Substitutions in a minibinder against a limonene-1,2-epoxide hydrolase domain protein

The target was a limonene-1,2-epoxide hydrolase domain-containing protein from Betaproteobacteria.

Target sequence: MQSTLEQRNIDIVRNFCADWSKCSNQALLPYFTEDAVYHNMPWAPLKGHQAIGDFLAPFWSMLDSITFDVLNIAANGAVIFTERVDYFRFKNGGKLDLPVNGVFELNAEGKITQWREYWDLADWIKQGGPAG

Starting binder: SEPVEAIELQIEQIEELIEELEERVKENDEDSEPIKSFIEFLKQYVREARRIIRKQRREERRQ

Computed backbone of the complex, before any changes:
Amino acid sequence: MQSTLEQRNIDIVRNFCADWSKCSNQALLPYFTEDAVYHNMPWAPLKGHQAIGDFLAPFWSMLDSITFDVLNIAANGAVIFTERVDYFRFKNGGKLDLPVNGVFELNAEGKITQWREYWDLADWIKQGGPAG
Amino acid sequence: SEPVEAIELQIEQIEELIEELEERVKENDEDSEPIKSFIEFLKQYVREARRIIRKQRREERRQ
């Protein structure tokens, strides 16, 4: 069963996912608390706006576009689960279609405090990155 | 497991991954073109990350 708060949290995460197409730290960092932890599971977690922004910025310089296609979304209180395919299109012509399960934890103000990204590094390697 | 507050540590992890993948290319009897392309992506990412961080630090010193 889904509460009004759970629906608000779902809407926030949907908006966050949609805003990835803006390819912008200015658009995305305000979704996070200042001490938020962003964890792509193959790598170490990143804490805080500076680390998160520094991680994302090279992608913005390399990407032509990115779309998060949210296939399924569900809430358990403040924990939001997404099943997505993320479509990266790079300026050099490279393409990556990456299946991702994402888990978001939100605080009472609706800011992301934790974001865990589960995806298959071997699948990304098979697609060869953005070599076109 | 500890969160990283400075991206330089994650860049080091990416460079270790590059080294590991380069070794797999030497040992792998499968088509290595996807792995080589991914290595080049990671190298480009690291170059861009360092360029952006250096620019930010110059701008911070000016303010």

All structures and binding effects described here were predicted by computation, and none was measured experimentally.

1. F41→Y + Q44→M + I52→N underperformed in silico by a wide margin. In the parent, these residues of the binder's second helix all touched the target: F41 lay among F59, M62, F90, W124 and P130, Q44 met M62, and I52 rested on A57 and P58. The candidate could not be placed reliably. Adding polar groups at two nonpolar contacts may have been costly, but no substitution was isolated.

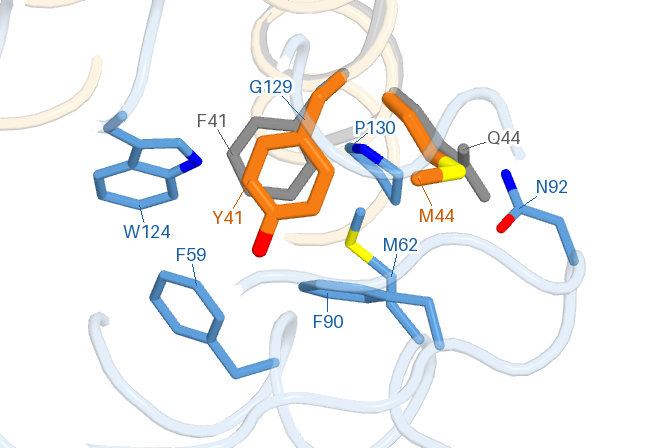
F41→Y and Q44→M laid onto the parent's pose, with old side chains in gray, new ones in orange and target residues, including F59, M62, F90 and W124, in blue. Throughout, dashed lines are the polar contacts of just the one model drawn; a bond that most other predictions lack is treated as absent in the text.

2. E2→I + V4→D was expected to reduce affinity. Near the binder's N-terminus, I2 gained a contact with target K47, but D4 lacked the backbone hydrogen bonds that V4 had made to target P45 and K47. Binder P3 also left target P45, and binder E5 left target K47, suggesting that this end had shifted.

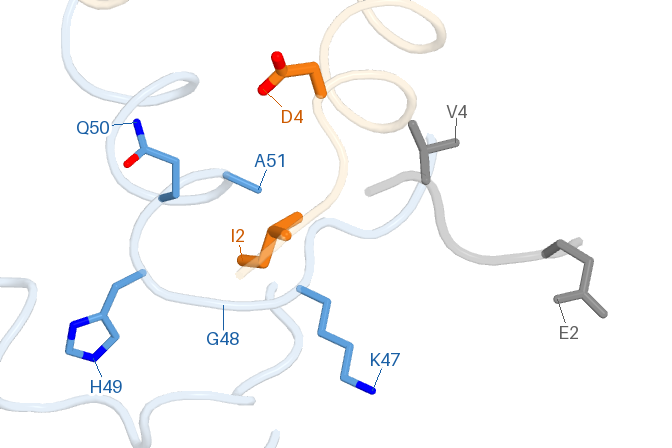
V4→D and E2→I near target K47, Q50 and A51, with the parent laid onto the new pose.

3. P3→K + F38→L + E48→H fell far below the parent in silico. Binder P3 had touched target V37, P45 and K47, while F38 had covered target L121, W124 and I125. Binder E48 had lain against target P58 and M62 and hydrogen-bonded to S61. With three contact sites altered and no dependable complex, the cause remained open.

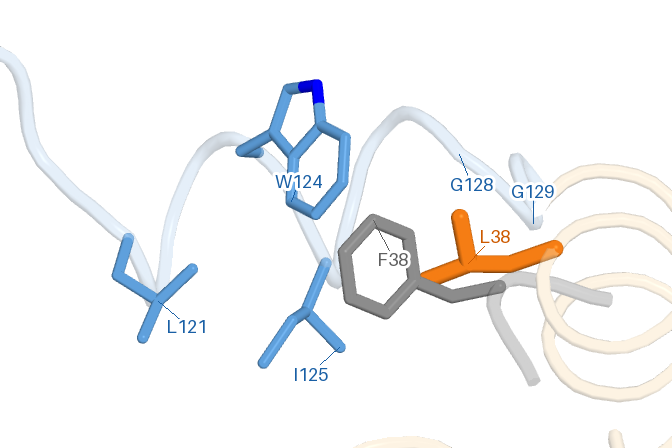
F38→L beside target L121, W124, I125 and G128.

4. E2→Q alone underperformed in silico. Binder E2 had only grazed target P45, and Q2 made no lasting contact. Yet binder P3 lost target P45, and V4 lost both backbone hydrogen bonds. The contacts did not reveal why removing this charge should disturb the neighboring residues.

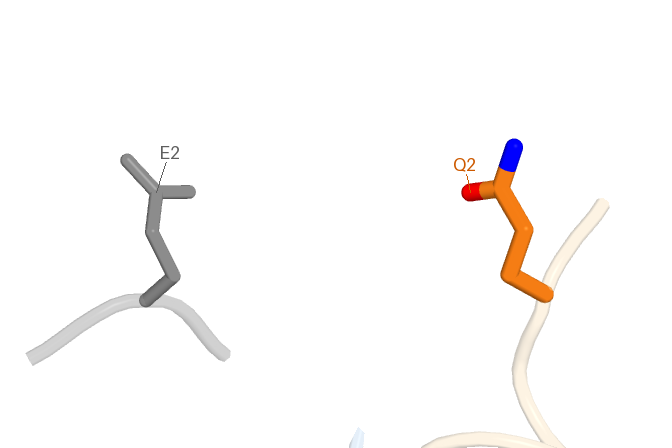
E2→Q with the parent laid onto the new pose and no target residue near enough to be drawn.

5. R24→W + Q56→V was expected to reduce affinity sharply. R24, in the binder's first helix, had just brushed target I125, and Q56, in the second, had hydrogen-bonded to target Q50. Valine's side chain cannot make that bond, and tryptophan adds considerable bulk, but the predicted arrangement was too uncertain to tell whether either mattered.

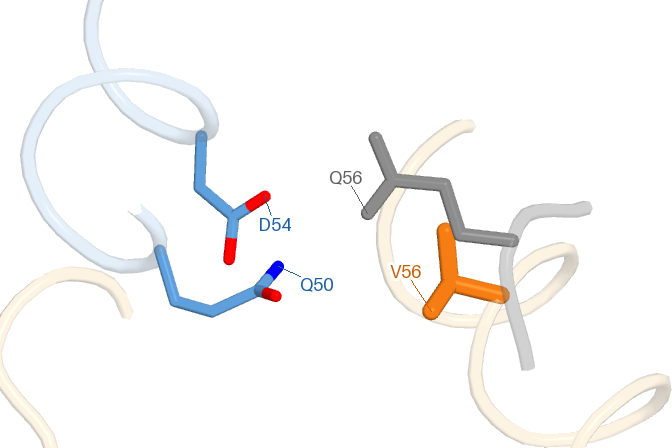
Q56→V near target Q50 and D54.

6. A6→Q left predicted affinity about unchanged. Alanine had made no stable contact, whereas the longer glutamine reached target L46, K47 and A51 and hydrogen-bonded to the K47 backbone. Binder P3 moved from target P45 to Q50, binder Q10 gained target W43, and V4 gave up its backbone bonds. Gains and losses apparently balanced, and the starting design remained the parent.

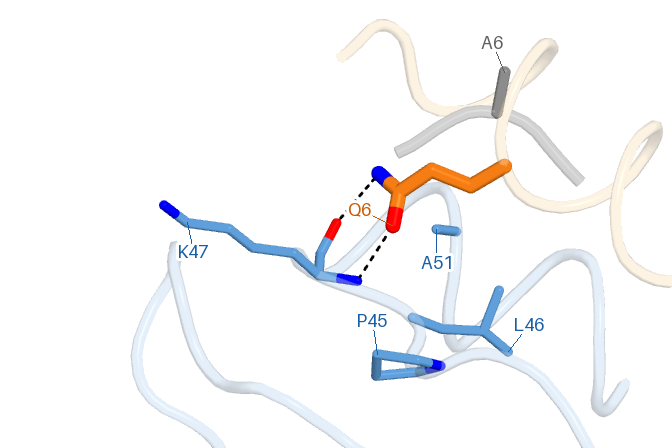
A6→Q beside target P45, L46, K47 and A51.

7. For E5→A + Y45→V + Q56→D, the result was a severe underperformance in silico. Binder E5 had touched target K47. Binder Y45 had spread across target F55, P58, F59 and M62 and hydrogen-bonded to the F55 backbone, a reach that valine lacks. D56 would also put a negative charge near target D54. These were possible explanations only, since no credible binding mode emerged.

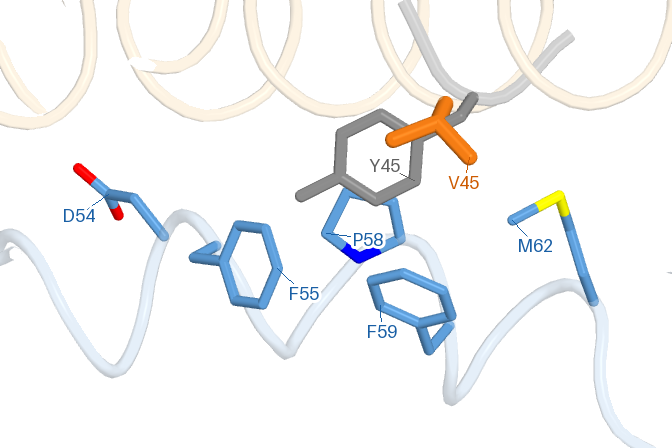
Y45→V beside target F55, P58, F59 and M62.

8. I7→E was expected to reduce affinity. In the binder's first helix, I7 had nestled against target L46, D54 and F55. Glutamate kept only D54, bringing two negative charges together, and the binder's N-terminal contacts with target P45 and the K47 backbone disappeared. Charge repulsion offered a likely explanation.

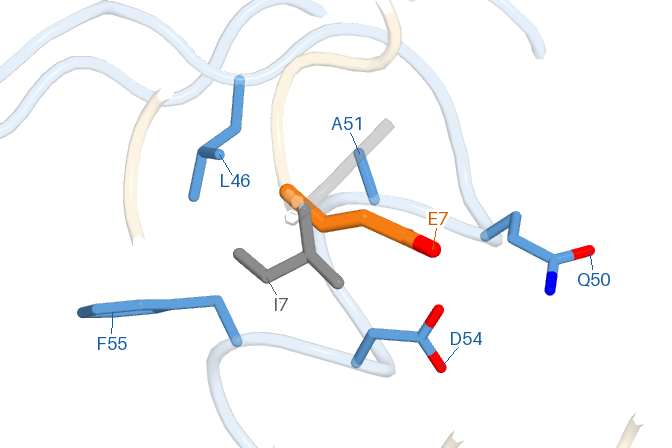
I7→E near target L46, D54 and F55.

9. F38→Y + F41→Y underperformed heavily in silico. Both binder phenylalanines had touched target W124, within a nonpolar patch stretching from F59 to I125. Each substitution added just a hydroxyl, which can be costly to bury without a partner, but no trustworthy structure showed where these went. Both candidates containing Y41 had now fared badly, though neither tested it alone.

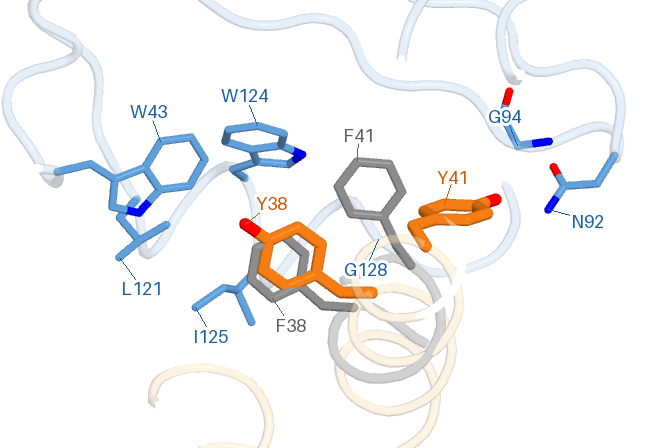
F41→Y and F38→Y near target W43, L121, W124 and I125.

10. I14→M was expected to enhance affinity. I14, in the binder's first helix, had no persistent target contact, but methionine reached target W43. Its long, flexible, sulfur-containing side chain is well suited to lying against an aromatic ring. The helix also seemed to settle closer: binder I7 gained target A51, and binder L9 and Q10 engaged target A44, the latter through a hydrogen bond to its backbone. This candidate became the parent.

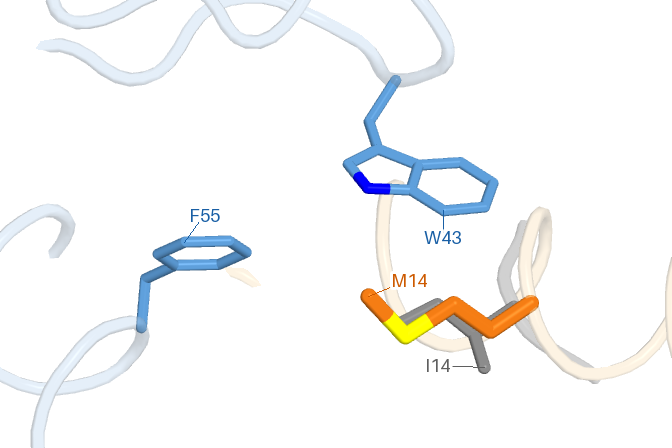
I14→M beside target W43 and F55.

11. A6→Q + P34→S + E48→L outperformed the new parent in silico. Binder Q6 again gripped target L46, K47 and A51, with its hydrogen bond to the K47 backbone. Where P34 had only skimmed the target, S34 touched K126 and hydrogen-bonded to the I125 backbone, something proline cannot do as a donor. Binder L48 covered target M62 as well as P58, a nonpolar pair suited to leucine, and binder P3 moved onto target Q50 and A51. A6→Q had been neutral earlier, so the gain may have come from the other two or from the combination. All three were carried forward.

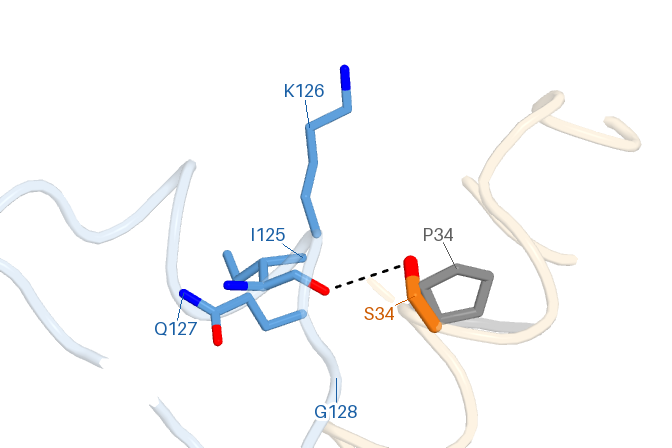
P34→S beside target I125, K126 and G128.

12. P3→M + I7→L + F38→Y was expected to reduce affinity substantially. Binder M3 kept proline's contacts with target Q50 and A51, but L7 lost A51 and Y38 lost target G128. Binder Q6 also slipped off A51, and F41 off target G129. Small losses occurred on both helices, though they did not clearly account for so large a drop.

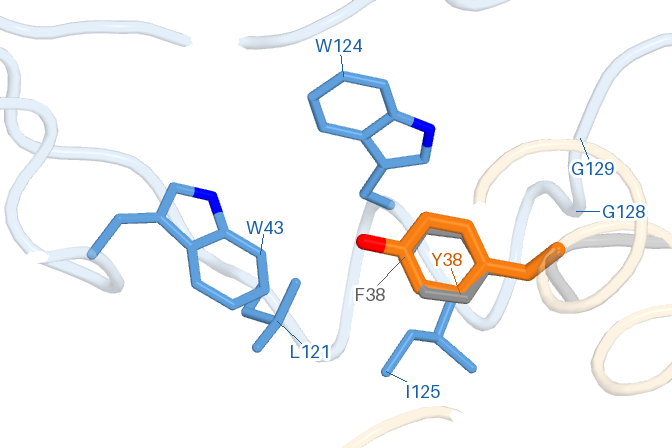
F38→Y near target L121, W124, I125 and G128.

13. Q6→K + D31→E + Y45→F also underperformed by a large margin in silico. Binder K6 lost glutamine's hydrogen bond to target K47 and scarcely met L46 and A51. Binder F45 kept all four of tyrosine's packing partners but had no hydroxyl for the target F55 backbone. Binder loop position 31 stayed clear of the target, while S34 lost its bond to target I125. The loss of three hydrogen bonds to the target's backbone plausibly contributed.

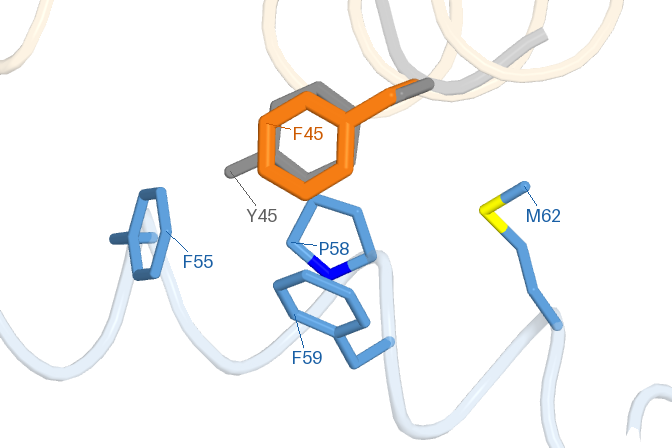
Y45→F against target F55, P58, F59 and M62.

14. With Q10→I + Q56→R, affinity was expected to rise. Binder I10 gave up glutamine's hydrogen bond to target A44 but added W43 to its contacts with L46 and F55, matching a nonpolar side chain to three nonpolar neighbors. Binder R56 lost the hydrogen bond to target Q50, stayed against that residue and formed a salt bridge with target D54. Either exchange could have supplied the gain, and both entered the parent.

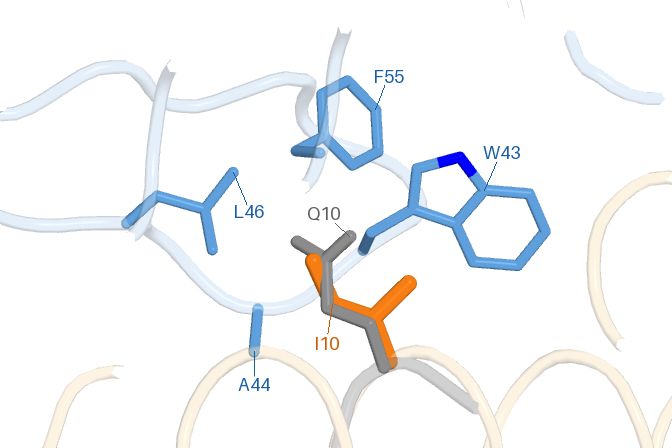
Q10→I among target W43, A44, L46 and F55.

15. I7→T + S37→G performed on a par with the parent in silico and was not kept. Binder T7 lost target F55 and only brushed A51 and D54, while G37 retained little of serine's contact with target G128. Those contacts seemed dispensable in this parent. Tolerance of neutral threonine also fitted the idea that charge had been the problem with E7.

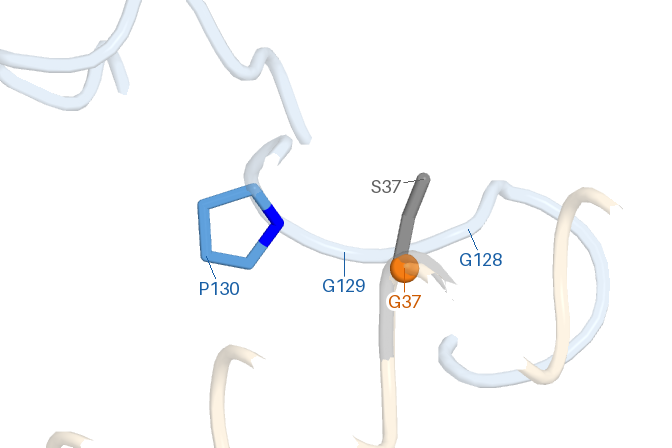
S37→G beside target G128, G129 and P130.

16. A steep reduction in affinity was expected for Q6→Y + I35→F + Y45→R. The substitutions removed the binder side chains that hydrogen-bonded to the backbones of target K47 and F55, and enlarged I35, which had hardly touched target I125. Arginine also brought a charge to the nonpolar site around target F59 and M62. The complex could not be modelled with confidence, leaving individual effects unresolved.

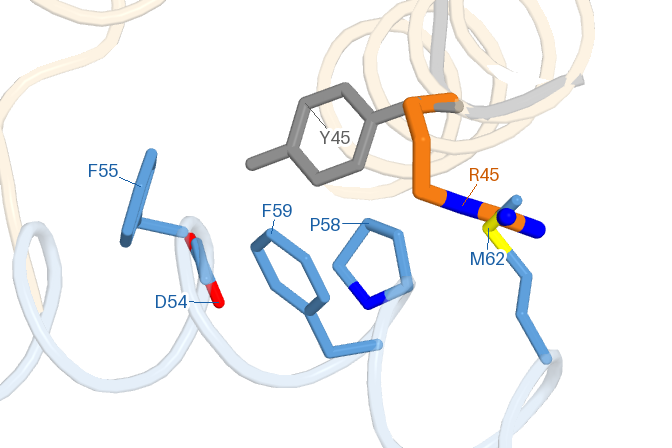
Y45→R laid onto the parent's pose, near target F55, P58, F59 and M62.

17. D31→H + F38→Y made little difference to predicted affinity, and the parent stayed. Binder H31 came only lightly against target K126. Binder Y38 kept target W124 and I125, added L121, and still touched G128, though without the backbone hydrogen bond. Tyrosine could evidently fit here, so the large losses in candidates 9 and 12 may have reflected their other substitutions or different parents.

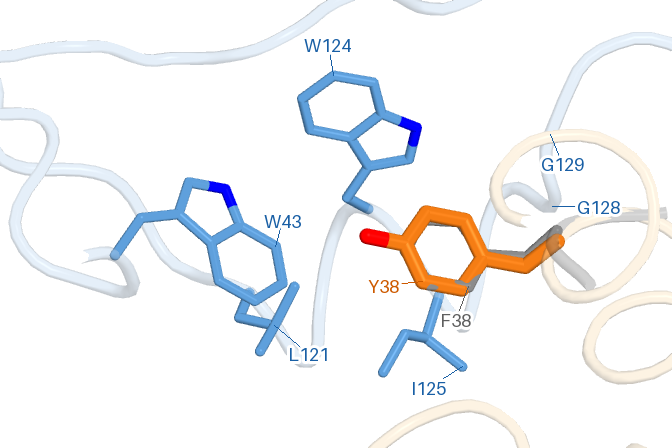
F38→Y beside target L121, W124, I125 and G128.

18. F38→L alone matched the parent in silico and was not adopted. Leucine kept target W124 and I125 and touched G128 and G129, although the backbone bond to G128 went and binder S34 left target K126. An aromatic ring therefore seemed unnecessary here, which pointed tentatively to P3→K or E48→H as the trouble in candidate 3.

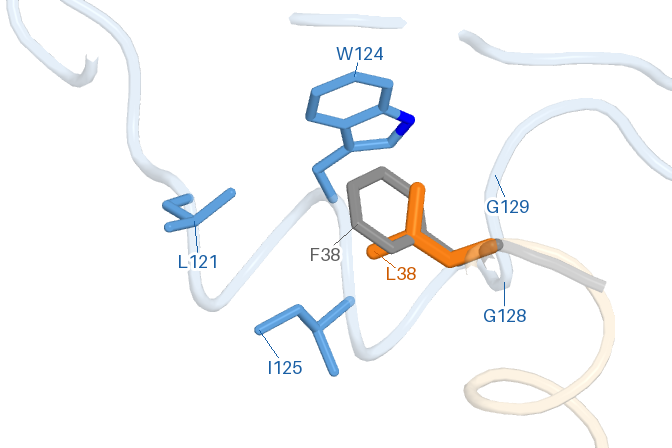
F38→L against target W124, I125, G128 and G129.

The best design overall was candidate 14, carrying A6→Q + Q10→I + I14→M + P34→S + E48→L + Q56→R. It far outperformed the starting binder in silico, and its interface was predicted with confidence.

Final binder: SEPVEQIELIIEQMEELIEELEERVKENDEDSESIKSFIEFLKQYVRLARRIIRKRRREERRQ

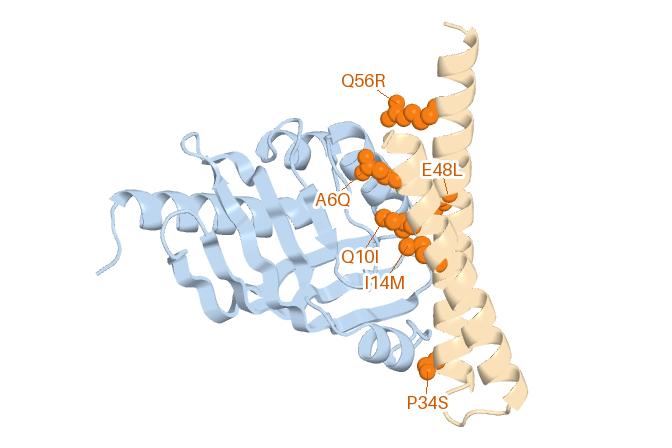
The whole final complex, with the target in pale blue, the binder in pale orange and side chains that differ from the start as orange spheres.

For this target, the predictions favored a nonpolar face across both helices, edged by polar contacts. On the first helix, that meant hydrophobic side chains at binder positions 10, 14 and 17, all against target W43, with M14 the only gain traced to a single substitution. On the second, F41, Y45 and L48 covered the patch around target P58, F59 and M62. Position 38 needed to meet target W124 and I125 but accepted phenylalanine, tyrosine or leucine in the final parent.

The favored polar groups had specific partners. Binder Q6, S34 and Y45 hydrogen-bonded to the backbones of target K47, I125 and F55, respectively, and binder R56 offered a positive charge to target D54.

The predictions argued against a negative charge at binder position 7, next to D54, and against glutamine at position 2 in the starting design. They also discouraged tyrosine at 41 and any of the tested replacements for Y45 or P3. Those accompanied large losses every time, but always alongside other substitutions, so their individual costs remained uncertain.